Designing a nanobody against a helical patch of mixed charge

A protein surface that mixes acidic, basic and nonpolar side chains poses a chemical problem: a binder must cover the greasy parts without burying charges that have no partner. Our target, a predicted transcriptional regulator from Corynebacterium kutscheri, presents such a surface, and the binder is a nanobody. Every structure and outcome here is a model's prediction of the interface, with no laboratory measurement behind it.

Target sequence: MRMYEDNDINNTLFNEEVVSAASEVFSMLADITRIKIILALSTHGELAVGTLAKVVNRRPPSVSQHLAKMRMLRIVLSRQEGTTVYYRLADEHASALVREALHQAEHTLIETSQIPGHHIGDQ

Starting nanobody: QVQLVESGGGLVQAGGSLRLSCAASGSTLLIIAMGWYRQAPGKQRELVAAINNEGTTYYADSVKGRFTLSRDNAKNTVYLQMNSLKPEDTAVYYCNVVSYLGYWGQGTQVTVSS

The two are predicted to dock like this:
């Protein structure tokens, strides 16, 4: 029987700086408004803050604060044109992560809907 | 796991200055984006300034030009220099990692008298 030592595996298998940074990315994506922003930018490319606010049905100051946080983690890039600021995704990674999370959620919802009115296992 | 300690608040007259400190332990600030938030009585908490590991900064319009963030990586500390303070800057100030939601310390009170 083989003994498993978590500390040795963690020290051997993981770059702790990269794992910590990845945790911050997941924490940033764990927000309904930011998921919608990523999807809107993935679909439309580059959008102004005011247009984003309409698309995600939120007030512009709230969207602006979300975008500021996302820019700190380089999930989005900004450019200014006159008095208007435009945003776009920095690359494909955030949208790919969101799409995989949506695929997983859809599988869960389909399985749950095939047992209507039934108590789900843990409850 | 990052533990954050805010300090540097106090009572100051309008036009004055304060420097807030956010010291981190457990994990290095070299790889995390940090933000200062504030909450005035009866208002929602708002992000006022943020800095990432590359030195990119954000400032809310209400504080731009008056507040300056800096990071001292040797001390794992982020500073918020607040100049030209106004009574409307009166609030409890909190530091947090930009990605975290819902984990707030007690903050540090800043009171600006006219």
């Amino acid at each position: 029987m083989r003994m498993y030592e978590d500390n040795d595996i963690n020290n051997t298998l993981f770059n702790e700086e990269v794992v910590s940074a990845a945790s911050e990315v997941f924490s940033m994506l764990a927000d309904i408004t930011r998921i919608k922003i990523i999807l809107a930018l993935s679909t439309h490319g580059e959008l102004a803050v005011g247009t984003l606010a309409k698309v995600v049905n939120r007030r512009p100051p709230s969207v602006s604060q979300h975008l500021a946080k996302m820019r700190m983690l380089r999930i989005v890039l900004s450019r200014q044109e006159g008095t208007t600021v435009y945003y776009r995704l920095a690359d494909e990674h955030a949208s790919a992560l969101v799409r995989e999370a949506l695929h997983q959620a859809e599988h869960t919802l389909i399985e749950t809907s095939q047992i209507p009115g039934h108590h789900i296992g843990d409850q | 796991q990052v533990q954050l300690v805010e300090s540097g608040g106090g009572l100051v007259q309008a036009g004055g200055s304060l420097r807030l400190s956010c010291a981190a332990s457990g994990s290095t600030l070299l790889i995390i984006a940090m933000g200062w938030y504030r909450q005035a009585p009866g208002k929602q908490r708002e992000l006022v300034a943020a800095i990432n590991n590359e030195g990119t900064t954000y400032y809310a319009d209400s504080v731009k030009g008056r507040f300056t963030l800096s990071r001292d990586n040797a001390k794992n500390t982020v500073y918020l220099q607040m100049n030209s303070l106004k009574p409307e800057d009166t609030a409890v100030y909190y530091c947090n990692v930009v990605s975290y939601l819902g984990y707030w310390g007690q903050g540090t009170q800043v009171t600006v008298s006219s």

Numbering runs sequentially along each chain, with no antibody scheme. One helical stretch of the target supplies Glu16, Glu17, Ser20, Ala21, Glu24 and Ser27. Another supplies Gln65, Ala68, Lys69, Arg71, Met72 and Leu73, followed by Arg74 in a loop. The nanobody's CDR1 and CDR3 reach Glu24, while CDR2 lies along Ala68 to Arg74 and the framework meets Gln65 and Lys69. Each step mutates the current lead and is judged against it.

We begin with I31D/I51K, which is predicted to be severely damaging. Ile31 in CDR1 only grazes the target's Ser20, and Ile51 in CDR2 its Met72. The variant has no reliable pose, so its contacts cannot be read. An aspartate near an acidic helix or a lysine at a normally inward-facing position could be responsible.

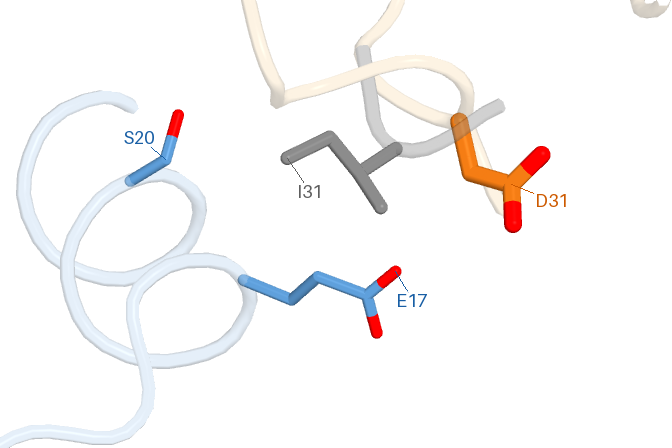
I31D near target Glu17 and Ser20, with the variant laid onto the earlier pose; old side chains are gray, new ones orange and target residues blue. Only one of the repeated predictions is pictured each time, with dashes for its possible hydrogen bonds; the description keeps to bonds found in a majority of the models.

With E54W in CDR2, the modelled interface improves greatly. Glu54 packs against the target's Arg74 and forms a salt bridge with it, while tryptophan keeps only the packing. A broad aromatic ring can lie against an arginine's flat, charged end, which may be worth more than an exposed ion pair. Hydrogen bonds also appear from the binder's Ile32 backbone to Glu24 and from its Tyr58 to Gln65. This variant becomes the current lead.

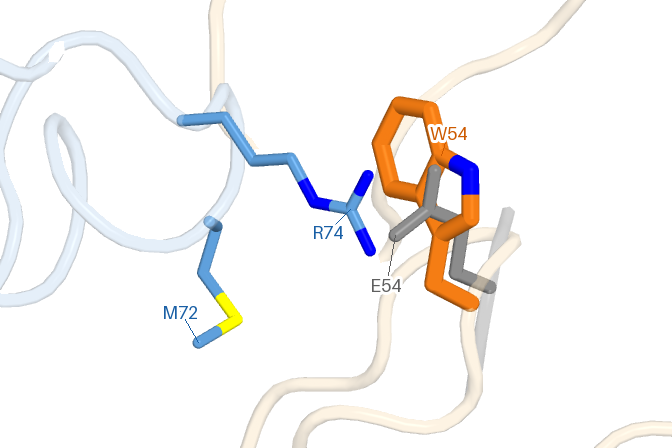
E54W with target Met72 and Arg74.

Next comes L29M/T56E, and computed binding goes up. CDR1 position 29 just brushes the target's Ser20 with either side chain. In CDR2, Thr56 rests on Met72, whereas Glu56 forms a salt bridge with Arg74, giving that arginine an acidic partner alongside Trp54. This is the likelier source of the gain, though the mutations arrive together. Both are carried forward.

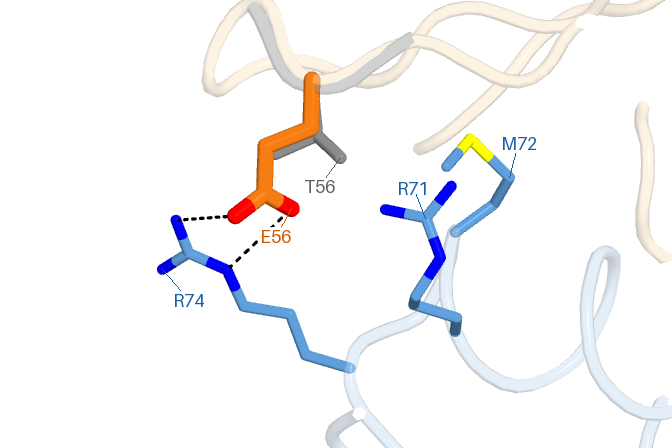
T56E with target Arg71, Met72 and Arg74.

The predicted effect of Y58D/Y100H is negative. In CDR2, Asp58 still touches the target's Ala68 but exchanges tyrosine's hydrogen bond to Gln65 for a salt bridge with Arg71. In CDR3, Tyr100 hardly reaches Ser27, while His100 hydrogen-bonds to Lys69, and its neighbours gain contacts too. More contacts need not mean a better interface: losing a ring at position 58 may outweigh them. The lead stands.

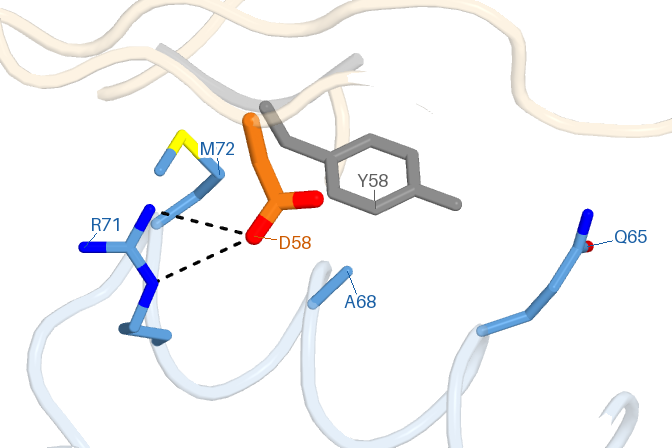
Y58D with target Gln65, Ala68, Arg71 and Met72.

E56F makes the modelled interface deteriorate sharply. The salt bridge to the target's Arg74 disappears, and phenylalanine only skims Met72 and Arg74. A ring does well at position 54, but position 56 appears to favor a charge that complements the arginine. Glu56 stays.

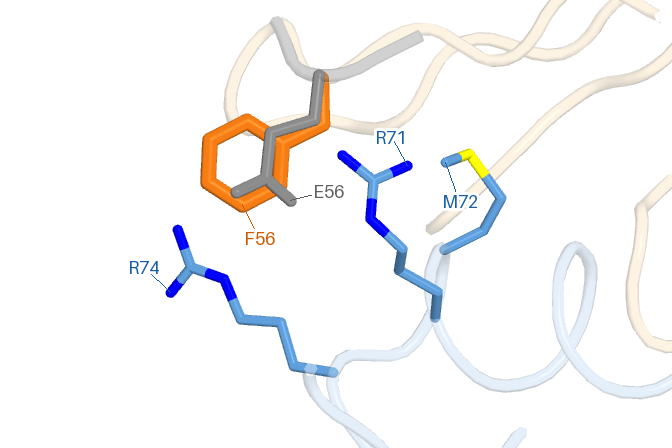
E56F with target Arg71, Met72 and Arg74.

L30F in CDR1 is predicted to be tolerated, with no clear gain. Leucine lightly touches the target's Ser20 and Glu24, while phenylalanine packs against Glu16, Glu17 and Ser20. Covering such a polar surface with a nonpolar ring probably earns little. Leu30 is retained.

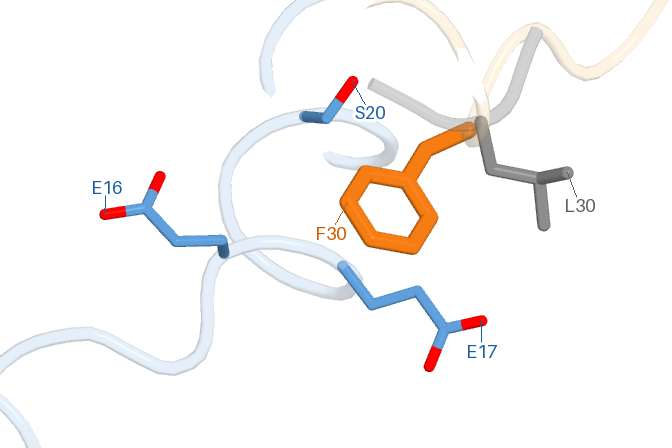
L30F with target Glu16, Glu17 and Ser20.

Y58F also leaves computed binding about level. Removing the hydroxyl ends the hydrogen bond to the target's Gln65, but the ring stays on Ala68 and adds Met72, and the binder's Val98 picks up Leu73. The hydrogen bond therefore seems dispensable. The lead keeps tyrosine at this step.

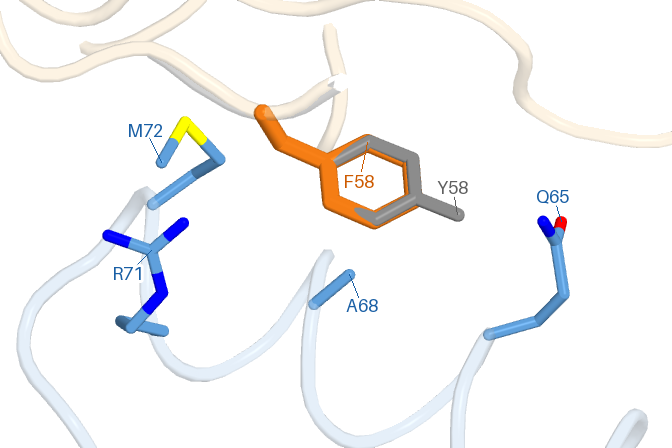
Y58F with target Gln65, Ala68, Arg71 and Met72.

The CDR1 pair I32L/A33P is predicted to bind far more weakly. In the lead, Ile32 packs against the target's Ala21, Glu24 and Leu73, and its backbone hydrogen-bonds to Glu24. Leucine keeps only the packing on Glu24. Pro33 retains alanine's contact with Met72 and adds Leu73, but proline restricts the backbone. Either altered branching or a stiffened loop could spoil the fit, and neither mutation is kept.

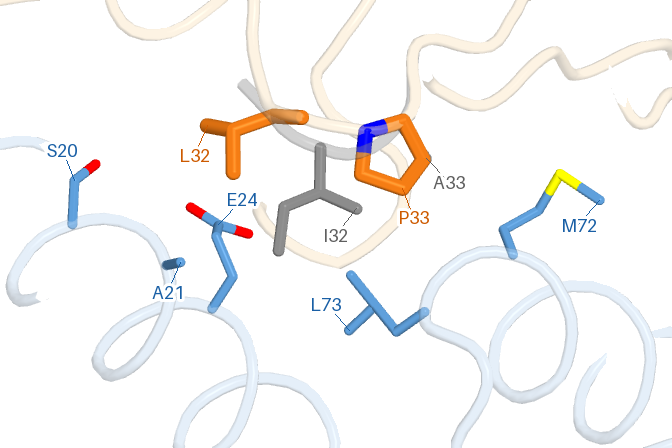
I32L/A33P with target Ser20, Ala21, Glu24, Met72 and Leu73.

For I32R/I51D/N52Y, the predicted effect is strongly negative, and the model finds no convincing pose. The variant replaces the well-packed Ile32, puts a charge at position 51, and removes Asn52, which lies on the target's Met72 and hydrogen-bonds to its backbone. Any of these might be enough, and the lead is unchanged.

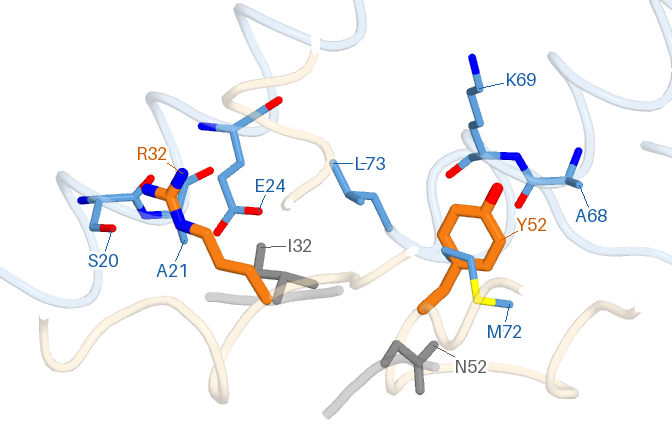
I32R and N52Y laid onto the earlier pose, with target Ala21, Glu24, Met72 and Leu73 among the residues drawn.

V98F in CDR3 sends computed binding steeply down. Valine packs against the target's Lys69 and Met72, while phenylalanine shifts to Met72 and Leu73. Meanwhile the binder loses the Ile32 backbone bond to Glu24 and the Ala33 contact with Met72. The larger side chain probably props the surfaces apart, so a nonpolar patch need not welcome more bulk. Val98 remains.

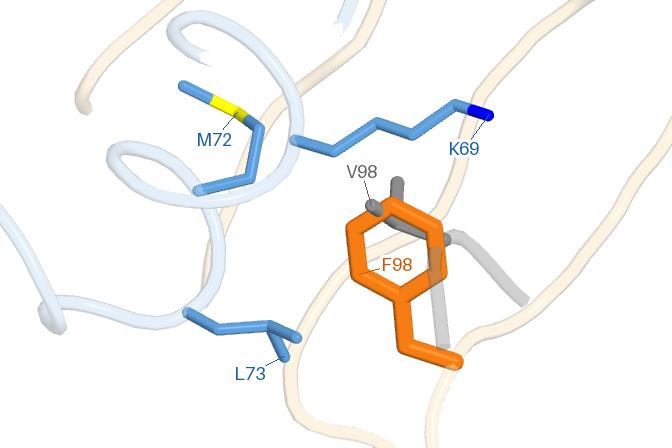
V98F with target Lys69, Met72 and Leu73, the old binder laid onto the new pose.

Under I51T/S99L, the modelled interface deteriorates markedly. Position 51 remains at the fringe of the target's Met72. CDR3's Ser99 lies against Glu24, whereas leucine turns to Met28, Lys69 and Leu73. Losing a polar partner for the glutamate may be costly, as may weakening the nanobody's core at position 51. The variant is set aside.

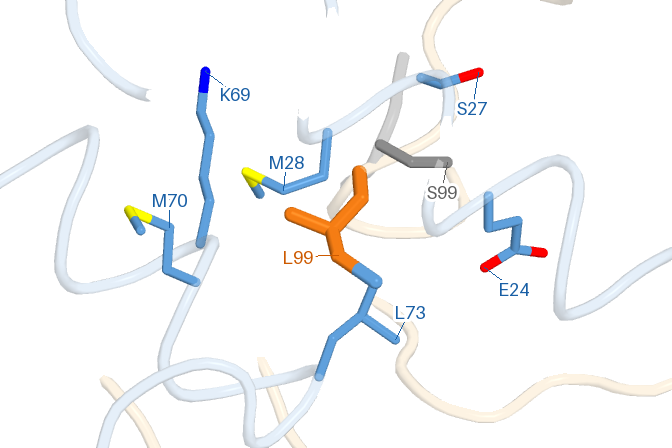
S99L with target Glu24, Ser27, Met28, Lys69, Met70 and Leu73.

Y58F/V97K/Y100S is predicted to be advantageous. Phe58 keeps the target's Ala68 and gives up Gln65. Val97 and Tyr100 scarcely touch the target, and their replacements make no lasting contact. Elsewhere, the binder's Leu30 gains packing on Glu17, Val98 on Leu73 and Leu101 on Ser27. Since Y58F alone is neutral, the CDR3 mutations probably contribute, perhaps by letting the loop settle differently, though their own contacts do not explain the gain. All three enter the current lead.

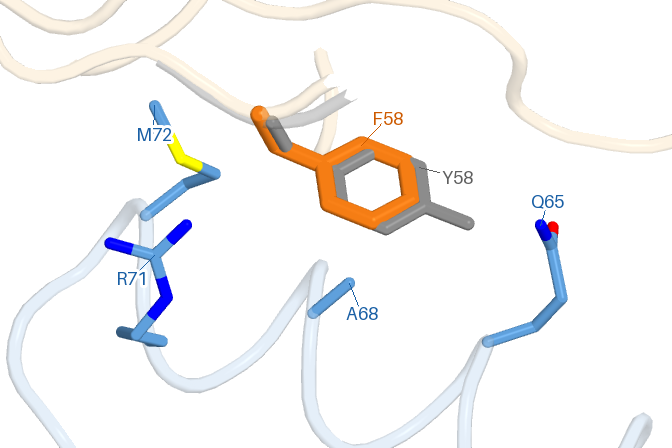
Y58F with target Gln65, Ala68, Arg71 and Met72.

With S99G, the nanobody is predicted to bind more weakly. In the current lead, Ser99 both packs against and hydrogen-bonds to the target's Glu24. Glycine instead makes a backbone bond to Ser27, and the binder's Lys97 forms a salt bridge with Glu24. However, CDR1 loosens: Ile32 loses its hold on Glu24, and Leu30 its backbone bond to Ser20. Serine seems to help organize both loops around the glutamate, and it stays.

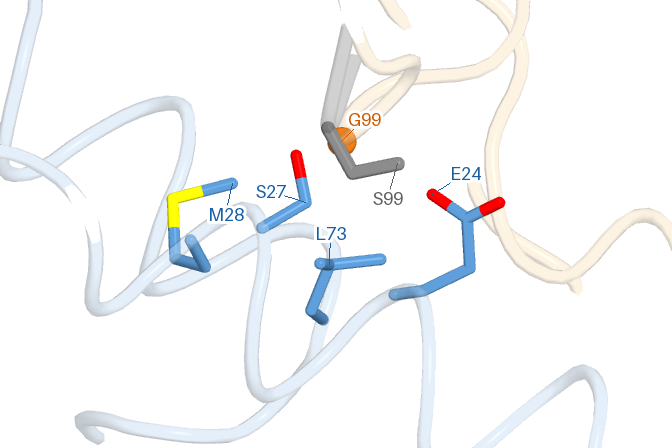
S99G with target Glu24, Ser27, Met28 and Leu73.

N52D/S99D/L101I is predicted to be highly damaging and yields no dependable pose. Aspartate at position 99 would face the like charge of the target's Glu24, and at position 52 it cannot ordinarily donate a side-chain hydrogen bond to the Met72 backbone. Leu101, which rests on Ser27, changes too. These causes cannot be separated, and the lead holds.

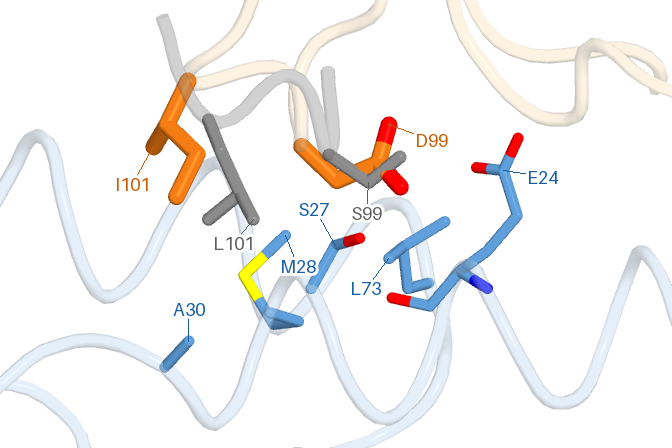
S99D and L101I with target Glu24, Ser27, Met28, Ala30 and Leu73.

After M29S, the modelled interface is essentially unchanged. Met29 has no persistent contact, and serine merely grazes the target's Glu17. This CDR1 position appears to matter little, and methionine is kept.

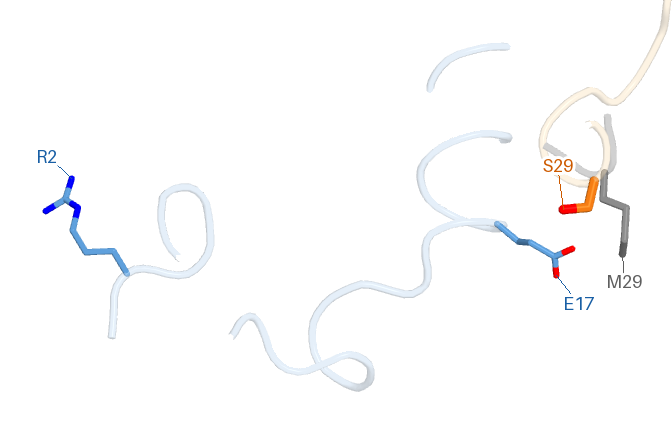
M29S with target Arg2 and Glu17.

A33L/E56A/S99T has a large negative predicted effect, leaving no trustworthy pose. It enlarges Ala33 against the target's Met72, removes the acid paired with Arg74, and adds a branch at position 99 beside Glu24. Crowding and lost charge pairing are both plausible causes. None of these mutations is adopted.

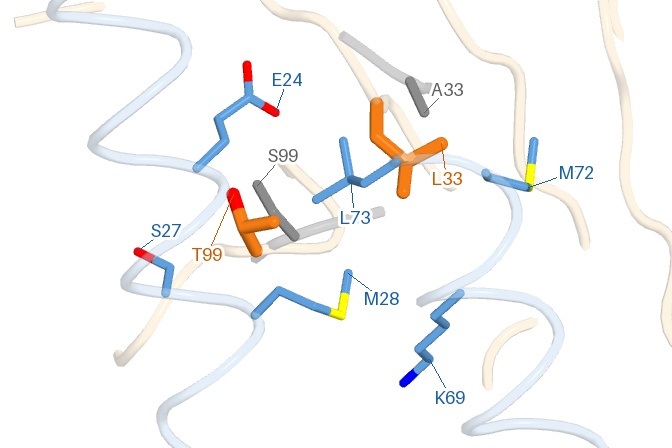
A33L and S99T with target Glu24, Ser27, Met28, Lys69, Met72 and Leu73.

The best design overall carries L29M/E54W/T56E/Y58F/V97K/Y100S. Its interface is modelled with confidence, and it is predicted to bind far more tightly than the starting nanobody.

Final sequence: QVQLVESGGGLVQAGGSLRLSCAASGSTMLIIAMGWYRQAPGKQRELVAAINNWGETFYADSVKGRFTLSRDNAKNTVYLQMNSLKPEDTAVYYCNKVSSLGYWGQGTQVTVSS

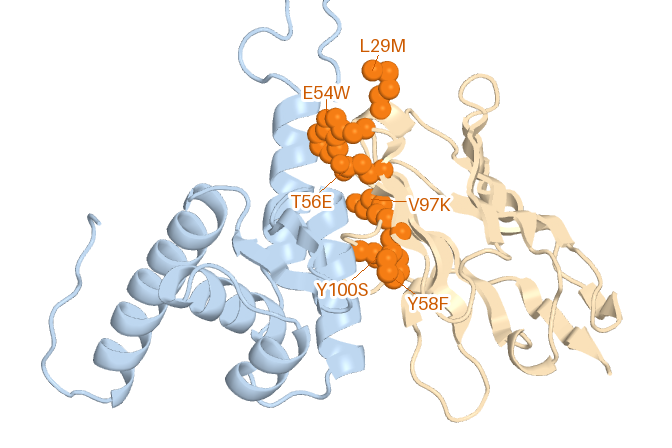
The final complex, with the target pale blue, the binder pale orange and side chains that differ from the start as orange spheres.

At the target's Arg74, the predictions favor a broad aromatic side chain at binder position 54 together with an acid at 56. Over Ala68 they appear to favor a ring at 58, with or without a hydroxyl. Around Met72 and Leu73, they favor keeping the compact Ile32, Ala33, Ala50 and Val98, with Asn52 bonded to the target's backbone. Glu24 is best served by Ser99 and the backbone of Ile32. The framework's Tyr37 and Leu47 cover Lys69, although these positions are never varied.

Positions 29 and 30 tolerate the changes tried, and Lys97 and Ser100 are favored in combination despite making no steady contact. The predictions argue against bulk at 98, a phenylalanine in place of the acid at 56, and giving up Ser99. Replacing Ile32, Ala33, Ile51 or Asn52 also looks risky, though that evidence comes only from combined mutations.